# Antibody mutations against a bacterial four helix bundle protein

The target was a four helix bundle protein from bacteria: MKNIAAEKSYAFAVKIVQLCRKTSDLHRESVLTRQLLRSGTSIGANVEEAIGGQSRRDFASKIGIAYKEARETHYWLRLLQDSGIIEEETARRYLEDCQELKRILAATLLTINGTRSR

The starting antibody Fv, with VH and VL each numbered sequentially, was: VH: EVQLVQSGAEVKKPGASVKVSCKASGYTFTDYDIHWVRQAPGQGLEWIGGINPSNGETIYRRKFQGRVTMTADTSTSTVYMELSSLRSEDTAVYYCARLNPTFFDYWGQGTLVTVSS VL: DVQVTQSPSSLSASVGDRVTITCRSSQSVEFDDFLQLLSWYLHKPGKAPQLLIYEASTRASGVPDRFSGSGSGTDFTLTISSLQPEDFATYYCMQTLSTPFTFGQGTKVEIK

In silico complex, binder last:
Amino acid sequence: MKNIAAEKSYAFAVKIVQLCRKTSDLHRESVLTRQLLRSGTSIGANVEEAIGGQSRRDFASKIGIAYKEARETHYWLRLLQDSGIIEEETARRYLEDCQELKRILAATLLTINGTRSR
Amino acid sequence: EVQLVQSGAEVKKPGASVKVSCKASGYTFTDYDIHWVRQAPGQGLEWIGGINPSNGETIYRRKFQGRVTMTADTSTSTVYMELSSLRSEDTAVYYCARLNPTFFDYWGQGTLVTVSS
Amino acid sequence: DVQVTQSPSSLSASVGDRVTITCRSSQSVEFDDFLQLLSWYLHKPGKAPQLLIYEASTRASGVPDRFSGSGSGTDFTLTISSLQPEDFATYYCMQTLSTPFTFGQGTKVEIK
């Protein structure tokens, strides 16, 4: 069975790569799209590192980083939408996916940190 | 469409056990925790506990610790809650609900468990 | 444990009235200045509970826009802007910041 955070963060990373390529081609904006690309793909990279970790503490640390990357990604998506670089409807879909990831990672952190454990 | 379908009403005597099922459909079963909530007659909603069906990890409210067991069968997409050493105070409608991941978005129809001598 | 207290326990209202229900938690239910881990449910006898509002203010899919939620930290409000006949039910808030997950005691809304 698949880890939902790993599955969804990887699928999201693929979408982010596609968005950044289209945005760079269409608007010749490379600085902001590089920030989005780095943060958006780092979510899944850190989830994968968490899964491969050797301790609960290491797992929590990597999930915490993934959560921070998801918050940054949400910021870049909002900025690109509000500045008119990406269309509102396109941005809405990505923002929704990003928020879902943030919720999954937040819930995971609550569980690891003992807030929701026995 | 997401659905949670529970087993039928049960009548039990004090000291017995009851096992209620909750069959999930319309989504990937192992992606979401399933929790149990009950409502005794004239009372509010009371959280019992939950299970992560991907790994079988459970969490139970302290008052039920030692009396409740939750299990998941991934081959049938079904969660079970077993409550033992039943008392008349356990008479309630028992609901399963999907946690997504910070709120209960879908609920089962409820299972009435009546404990009477 | 986080205690959650609703007010009022019951109320009577007419169709078209504005209804306000409050929910107060014994400690903040905020996660990292991002999420308010409080949700609202509607429950009618013989039916499953139904999600209305999550994250304090986000309306669940299919929920009419006469339902709105607000608040943060420890103080939360559910508002029904114009009560309809189908809105007679018991309403519950719930916190999910920490286990045990806890509900308010419920607010029964009755028609006059």
């Amino acid at each position: 069975m698949k880890n939902i955070a790993a599955e969804k963060s990887y699928a999201f990373a693929v979408k982010i790569v596609q968005l950044c390529r289209k945005t760079s081609d269409l608007h010749r904006e490379s600085v902001l799209t590089r920030q989005l690309l780095r943060s958006g793909t780092s979510i899944g990279a850190n989830v994968e590192e968490a899964i491969g970790g050797q301790s609960r503490r290491d797992f929590a640390s990597k999930i915490g980083i993934a959560y921070k990357e998801a918050r940054e990604t949400h910021y870049w998506l909002r900025l690109l939408q509000d500045s008119g670089i990406i269309e509102e409807e396109t941005a809405r879909r990505y923002l929704e996916d990003c928020q879902e990831l943030k919720r999954i990672l937040a819930a995971t952190l609550l569980t690891i940190n003992g807030t929701r454990s026995r | 469409e997401v659905q949670l379908v529970q087993s039928g009403a049960e009548v039990k005597k004090p000291g017995a056990s009851v096992k209620v099922s909750c069959k999930a459909s319309g989504y990937t079963f192992t992606d979401y925790d399933i929790h149990w909530v009950r409502q005794a007659p004239g009372q509010g909603l009371e959280w019992i506990g939950g299970i992560n069906p991907s790994n079988g990890e459970t969490i139970y409210r302290r008052k039920f610790q030692g009396r409740v067991t939750m299990t998941a069968d991934t081959s049938t997409s079904t969660v079970y809650m077993e409550l033992s050493s039943l008392r008349s105070e356990d008479t309630a409608v028992y609901y399963c609900a999907r946690l997504n991941p910070t709120f209960f978005d879908y609920w089962g129809q409820g299972t009435l468990v009546t404990v009477s001598s | 444990d986080v205690q959650v207290t609703q007010s009022p326990s019951s109320l009577s209202a007419s169709v078209g009235d504005r209804v306000t229900i409050t929910c107060r938690s014994s400690q903040s239910v905020e996660f990292d200045d991002f999420l308010q881990l409080l949700s609202w449910y509607l429950h009618k006898p013989g039916k499953a509970p139904q999600l209305l509002i999550y994250e304090a203010s986000t309306r669940a899919s299919g929920v009419p826009d006469r339902f709105s939620g607000s608040g943060s930290g420890t103080d939360f409000t559910l508002t029904i802007s114009s009560l309809q006949p189908e809105d007679f039910a018991t309403y519950y808030c719930m916190q999910t910041l920490s286990t045990p997950f806890t509900f308010g005691q419920g607010t029964k809304v009755e028609i006059k």

All structures and binding outcomes here were predicted by computation, with no affinity measurements behind them.

## VH and VL loops at the interface

Round 1 tested VL S98T, which was predicted to leave binding about the same. The serine had only grazed target Thr115, and threonine found no lasting partner. The starting design remained the running best.

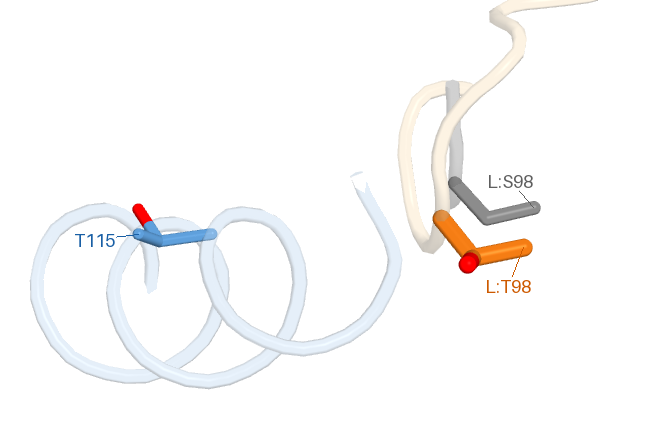
VL S98T is shown beside target Thr115, with the old side chain gray, the new one orange and the target blue. In every panel, a dashed line is a polar contact in that particular model; some don't hold up in repeat predictions, and the text doesn't count them.

VH L99R, in round 2, also made little difference to predicted binding and was set aside. Leucine had brushed target Arg116, whereas arginine hydrogen-bonded to target Thr111. The antibody shifted, gaining contacts with the target's Met1 and Ile4 but losing others at its Ala107 and Arg71, so gains and losses may have cancelled.

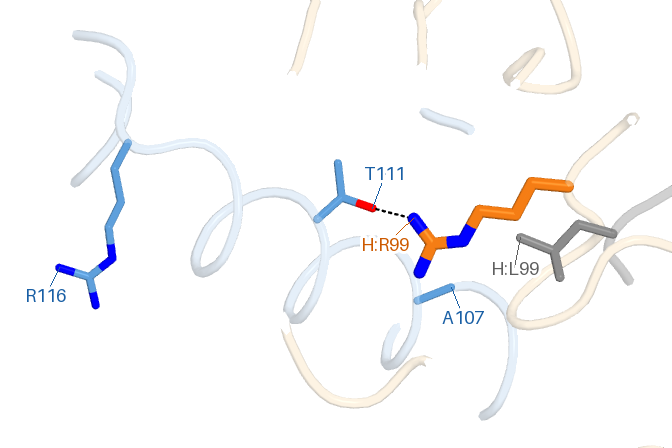
VH L99R is shown with target Ala107, Thr111 and Arg116.

With VH T30Q in round 3, predicted binding held level and the running best stood. Threonine had made only glancing contact with target Met1, and the longer glutamine settled against nothing on the target.

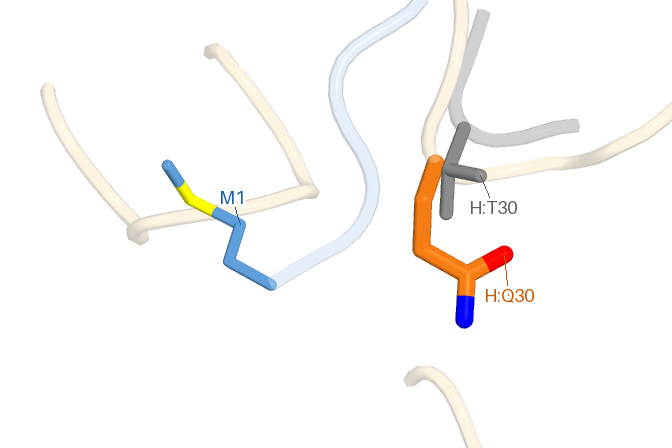
VH T30Q is shown near target Met1.

Round 4 introduced VL L37E, which had no clear predicted effect and was not kept. Glutamate, like leucine, only skimmed target Leu110, a nonpolar side chain with nothing to offer a charge. Contacts around target Tyr67 and Arg71 were reshuffled without net benefit.

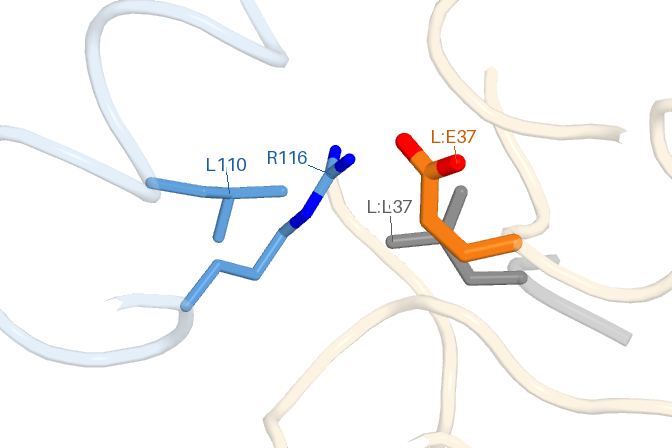
VL L37E is shown with target Leu110 and Arg116.

## Contacts along the target's helices and termini

In round 5, VH P101W + VL F101W was predicted to weaken binding and was dropped. VH Pro101 had rested against target Arg103 and Ala107, its backbone hydrogen-bonded to target Arg116. The tryptophan replacing it reached the target's Met1, Ile4 and Ile104 but gave up both arginines, and the antibody moved. VL Trp101 also lost the phenylalanine's contact with target Arg116. The larger rings may have fitted poorly, though neither was tested alone.

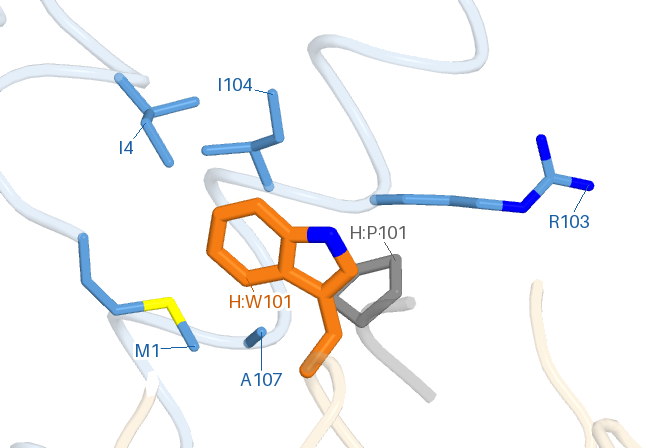
VH P101W is shown among target Met1, Ile4, Arg103, Ile104 and Ala107.

Round 6 combined VL F34N + VL T99D, a pair predicted to strengthen binding greatly, and this became the running best. VL Phe34 had lain against target Tyr67, Gln99 and Lys102. Asparagine instead hydrogen-bonded to that tyrosine and lysine and touched target Arg71, suggesting that a small amide suited this polar patch.

VL Asp99 kept threonine's contacts with target Thr115 and Arg116 and added hydrogen bonds to target Ser117. Elsewhere, VH Asp31 gained a salt bridge to target Lys2, and VH Asn100 a hydrogen bond to target Arg103. Neither mutation could be credited separately.

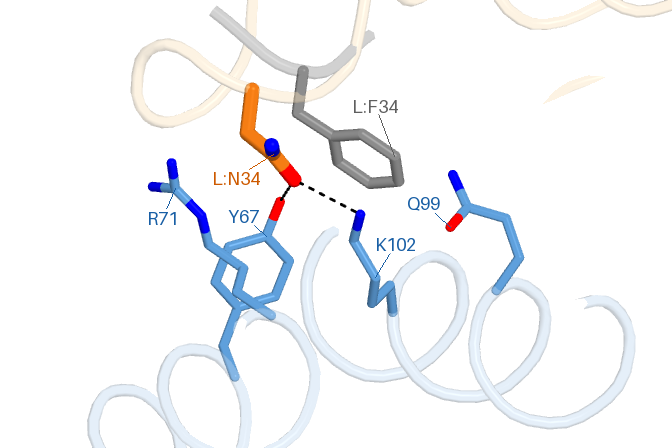
VL F34N is shown with target Tyr67, Arg71, Gln99 and Lys102.

VH S54N followed in round 7, left predicted binding essentially unchanged and was not retained. Serine had lacked a stable contact, while asparagine hydrogen-bonded to the backbone of target Lys2, a residue VH Thr30 now engaged too. Such bonds near a chain end may do little more than replace bonds to water.

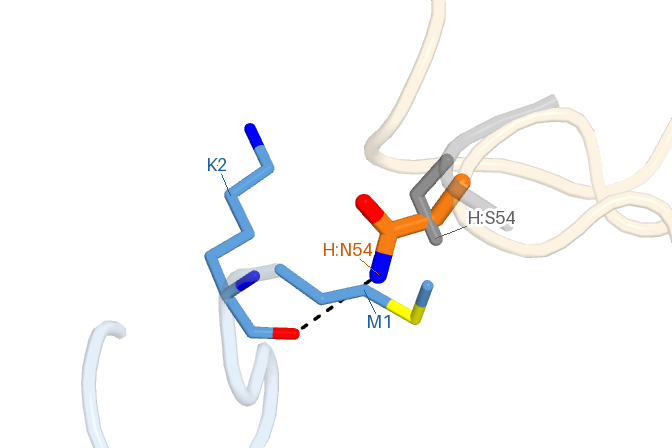
VH S54N is shown beside target Met1 and Lys2.

For round 8, VH F103V + VL L97I was predicted to weaken binding sharply, and the running best stayed. VL Ile97 touched target Leu110 as leucine had, but the short valine lost the contact of VH Phe103 with target Arg103. The bond from VH Asn100 to that arginine also vanished, as did the salt bridge to target Lys2. A looser hold on the arginine was a plausible cause, although the VL mutation could have contributed.

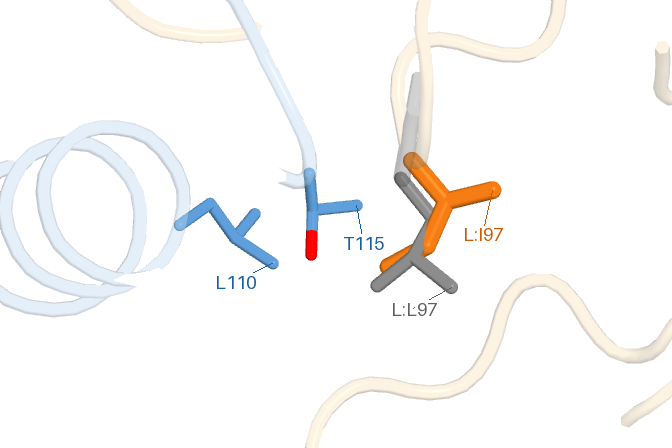
VL L97I is shown with target Leu110 and Thr115.

Round 9 paired VH N52D + VH F103Y, which was predicted to weaken binding and was discarded. VH Asn52 had leaned on target Arg118, whereas aspartate merely grazed target Met1. VH Tyr103 scarcely met target Arg103, and VH Asn100 again lost its hydrogen bond there. In this pairing, an aromatic ring was not enough to preserve the contact.

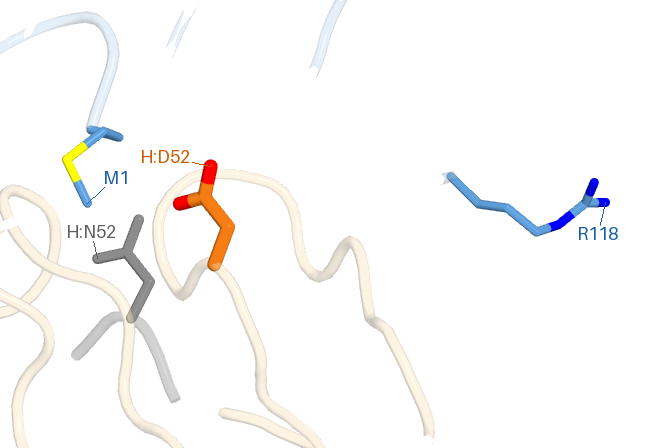
VH N52D is shown with target Met1 and Arg118.

## The first VL loop and the helical face

VL L37F, tested alone in round 10, was predicted to strengthen binding and joined the running best. Where leucine had hardly reached target Leu110, phenylalanine settled against both that residue and target Ala106. The larger nonpolar ring probably covered a hydrophobic patch that neither leucine nor glutamate had filled, outweighing lost packing between VL Glu55 and target Gln99.

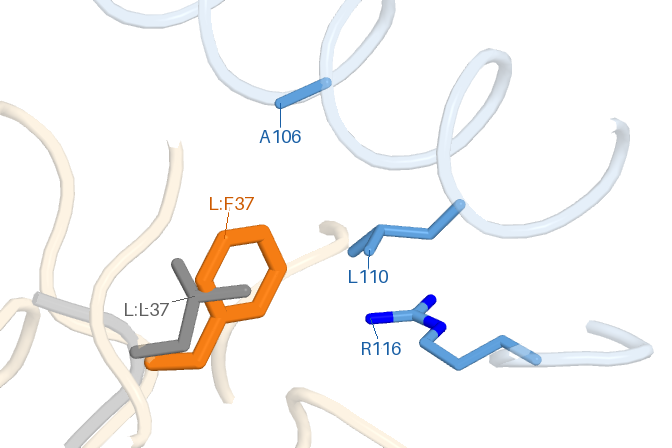
VL L37F is shown with target Ala106, Leu110 and Arg116.

In round 11, VL F31Y + VL L35G was predicted to weaken binding greatly and was not carried forward. VL Phe31 had spanned target Tyr67, Ala106, Leu109 and Leu110. Tyrosine lost both leucines, perhaps because its hydroxyl suited that greasy surface poorly. Glycine removed the VL Leu35 side chain from target Arg103, which also lost its contacts with VH Asn100 and VH Pro101. Either mutation, or both, could have been responsible.

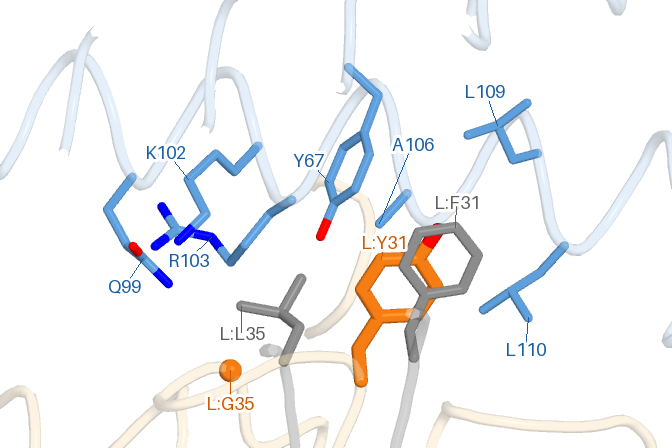
VL F31Y + VL L35G is shown with target residues including Tyr67, Arg103, Ala106, Leu109 and Leu110.

## Around target Arg103 and the C-terminal tail

Round 12 brought VH I59Y + VL F101K, with little change in predicted binding, so neither was kept. VH Tyr59 lay along target Ser117 and Arg118 just as isoleucine had. VL Lys101 gained a hydrogen bond to the backbone of target Arg118, but put a positive charge where a ring had rested against target Arg116. Repulsion may have offset the new bond.

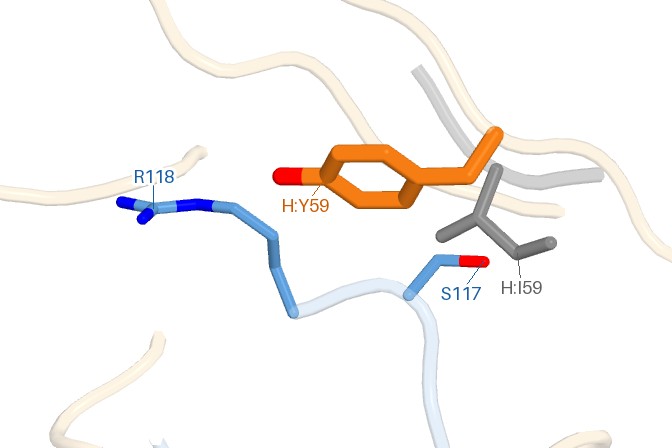
VH I59Y is shown beside target Ser117 and Arg118.

VH F103H + VL D99T, in round 13, was predicted to strengthen binding and became the running best. Histidine preserved phenylalanine's contact with target Arg103. The restored VL Thr99 still held target Thr115 and Arg116 but gave up the hydrogen bonds to target Ser117, and VH Asp33 lost a salt bridge to target Arg118. These contacts did not explain the gain.

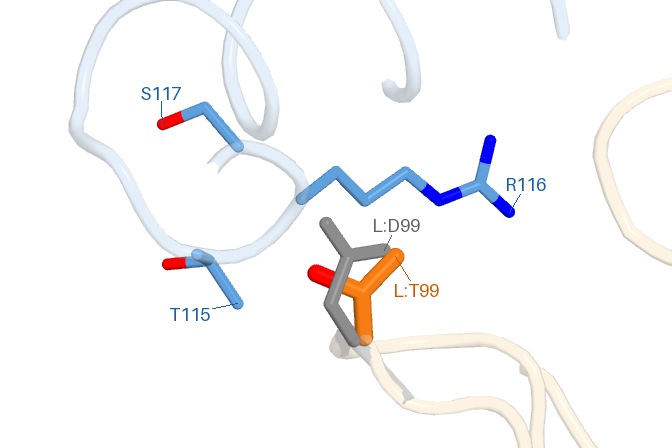
VL D99T is shown with target Thr115, Arg116 and Ser117.

Round 14 tried VL T99L, which was predicted neither to strengthen nor to weaken binding appreciably, and threonine stayed. Leucine touched target Ser117 as well as target Arg116 and kept the main-chain hydrogen bond with target Thr115. That bond needs no particular side chain, which may explain why threonine, aspartate and leucine were all accommodated.

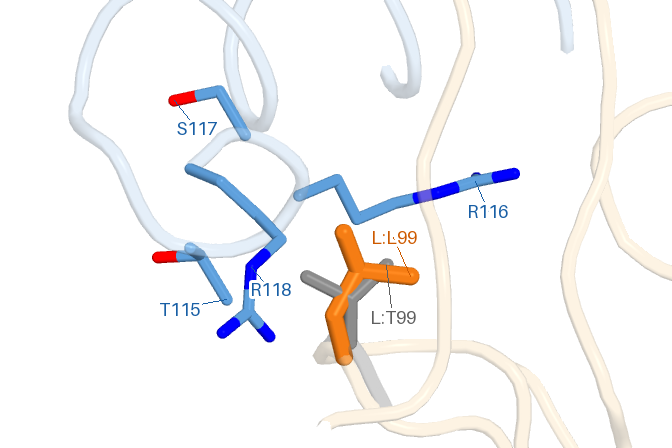
VL T99L is shown along target Thr115, Arg116, Ser117 and Arg118.

With VL T96Y + VL F101Y in round 15, binding was predicted to weaken substantially, and the pair was rejected. Both positions kept their contacts with target Arg116, offering no local explanation. Farther away, despite a few new contacts, VH Tyr32 lost its hydrogen bond to target Glu100, while VH Asn100 and VH Pro101 released target Arg103. The added bulk may have disturbed the VH loops indirectly.

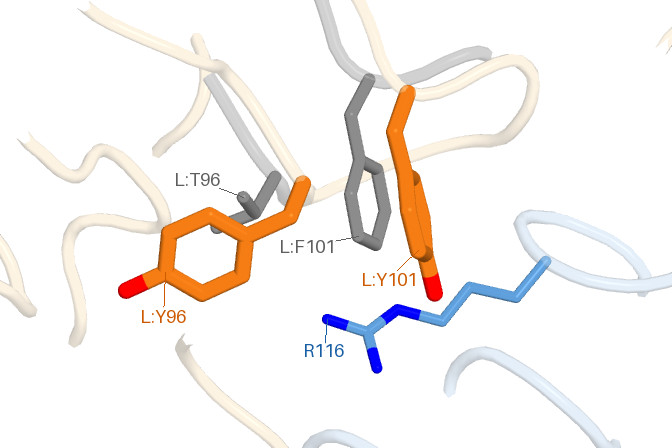
VL T96Y + VL F101Y is shown with target Arg116.

Round 16 tested VH N55D + VL Y54N, which left predicted binding much as it was and was not adopted. Before and after, the VH residue only brushed target Met1 and the VL framework residue only brushed target Arg103, so little seemed to be at stake.

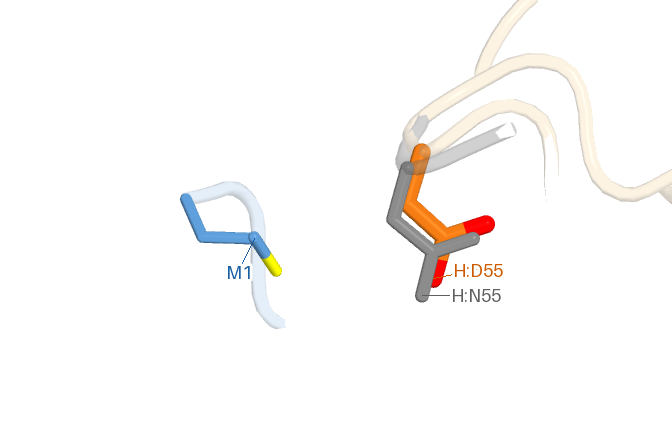
VH N55D is shown near target Met1.

## The whole interface

The overall best was the design from round 13, predicted to bind far more strongly than the start. It carried VH F103H + VL F34N + VL L37F, with VL Thr99 back in its starting form.

Its sequence was: VH: EVQLVQSGAEVKKPGASVKVSCKASGYTFTDYDIHWVRQAPGQGLEWIGGINPSNGETIYRRKFQGRVTMTADTSTSTVYMELSSLRSEDTAVYYCARLNPTHFDYWGQGTLVTVSS VL: DVQVTQSPSSLSASVGDRVTITCRSSQSVEFDDNLQFLSWYLHKPGKAPQLLIYEASTRASGVPDRFSGSGSGTDFTLTISSLQPEDFATYYCMQTLSTPFTFGQGTKVEIK

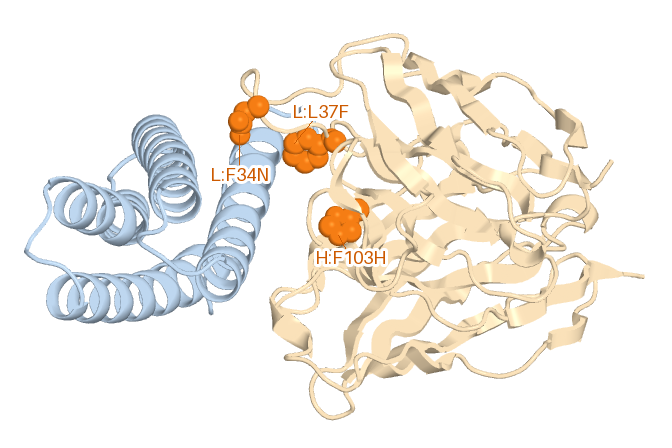
The final complex is shown with the target pale blue, the binder pale orange and the side chains that differ from the start as orange spheres.

The predictions favored nonpolar rings, VL Phe31 and VL Phe37, over the hydrophobic patch at target Ala106, Leu109 and Leu110. Beside it they favored polar partners: VL Asp32 formed a salt bridge with target Arg71, and VL Asn34, though introduced in a pair, hydrogen-bonded to target Tyr67 and Lys102.

Target Arg103 was best served by the negative charge of VL Glu55, a hydrogen bond from VH Asn100 and close packing from VH Pro101, VH Thr102 and VH His103. The target's tail was held by backbone hydrogen bonds from VH Pro101, VL Thr96 and VL Thr99, with the ring of VL Phe101 against target Arg116.

Extra hydrogen bonds near the target's termini brought no dependable predicted benefit. The predictions disfavored combinations that put larger rings at VH position 101 or VL positions 96 and 101, pulled the ring at VL position 31 off the target's leucines, or loosened the contacts surrounding target Arg103.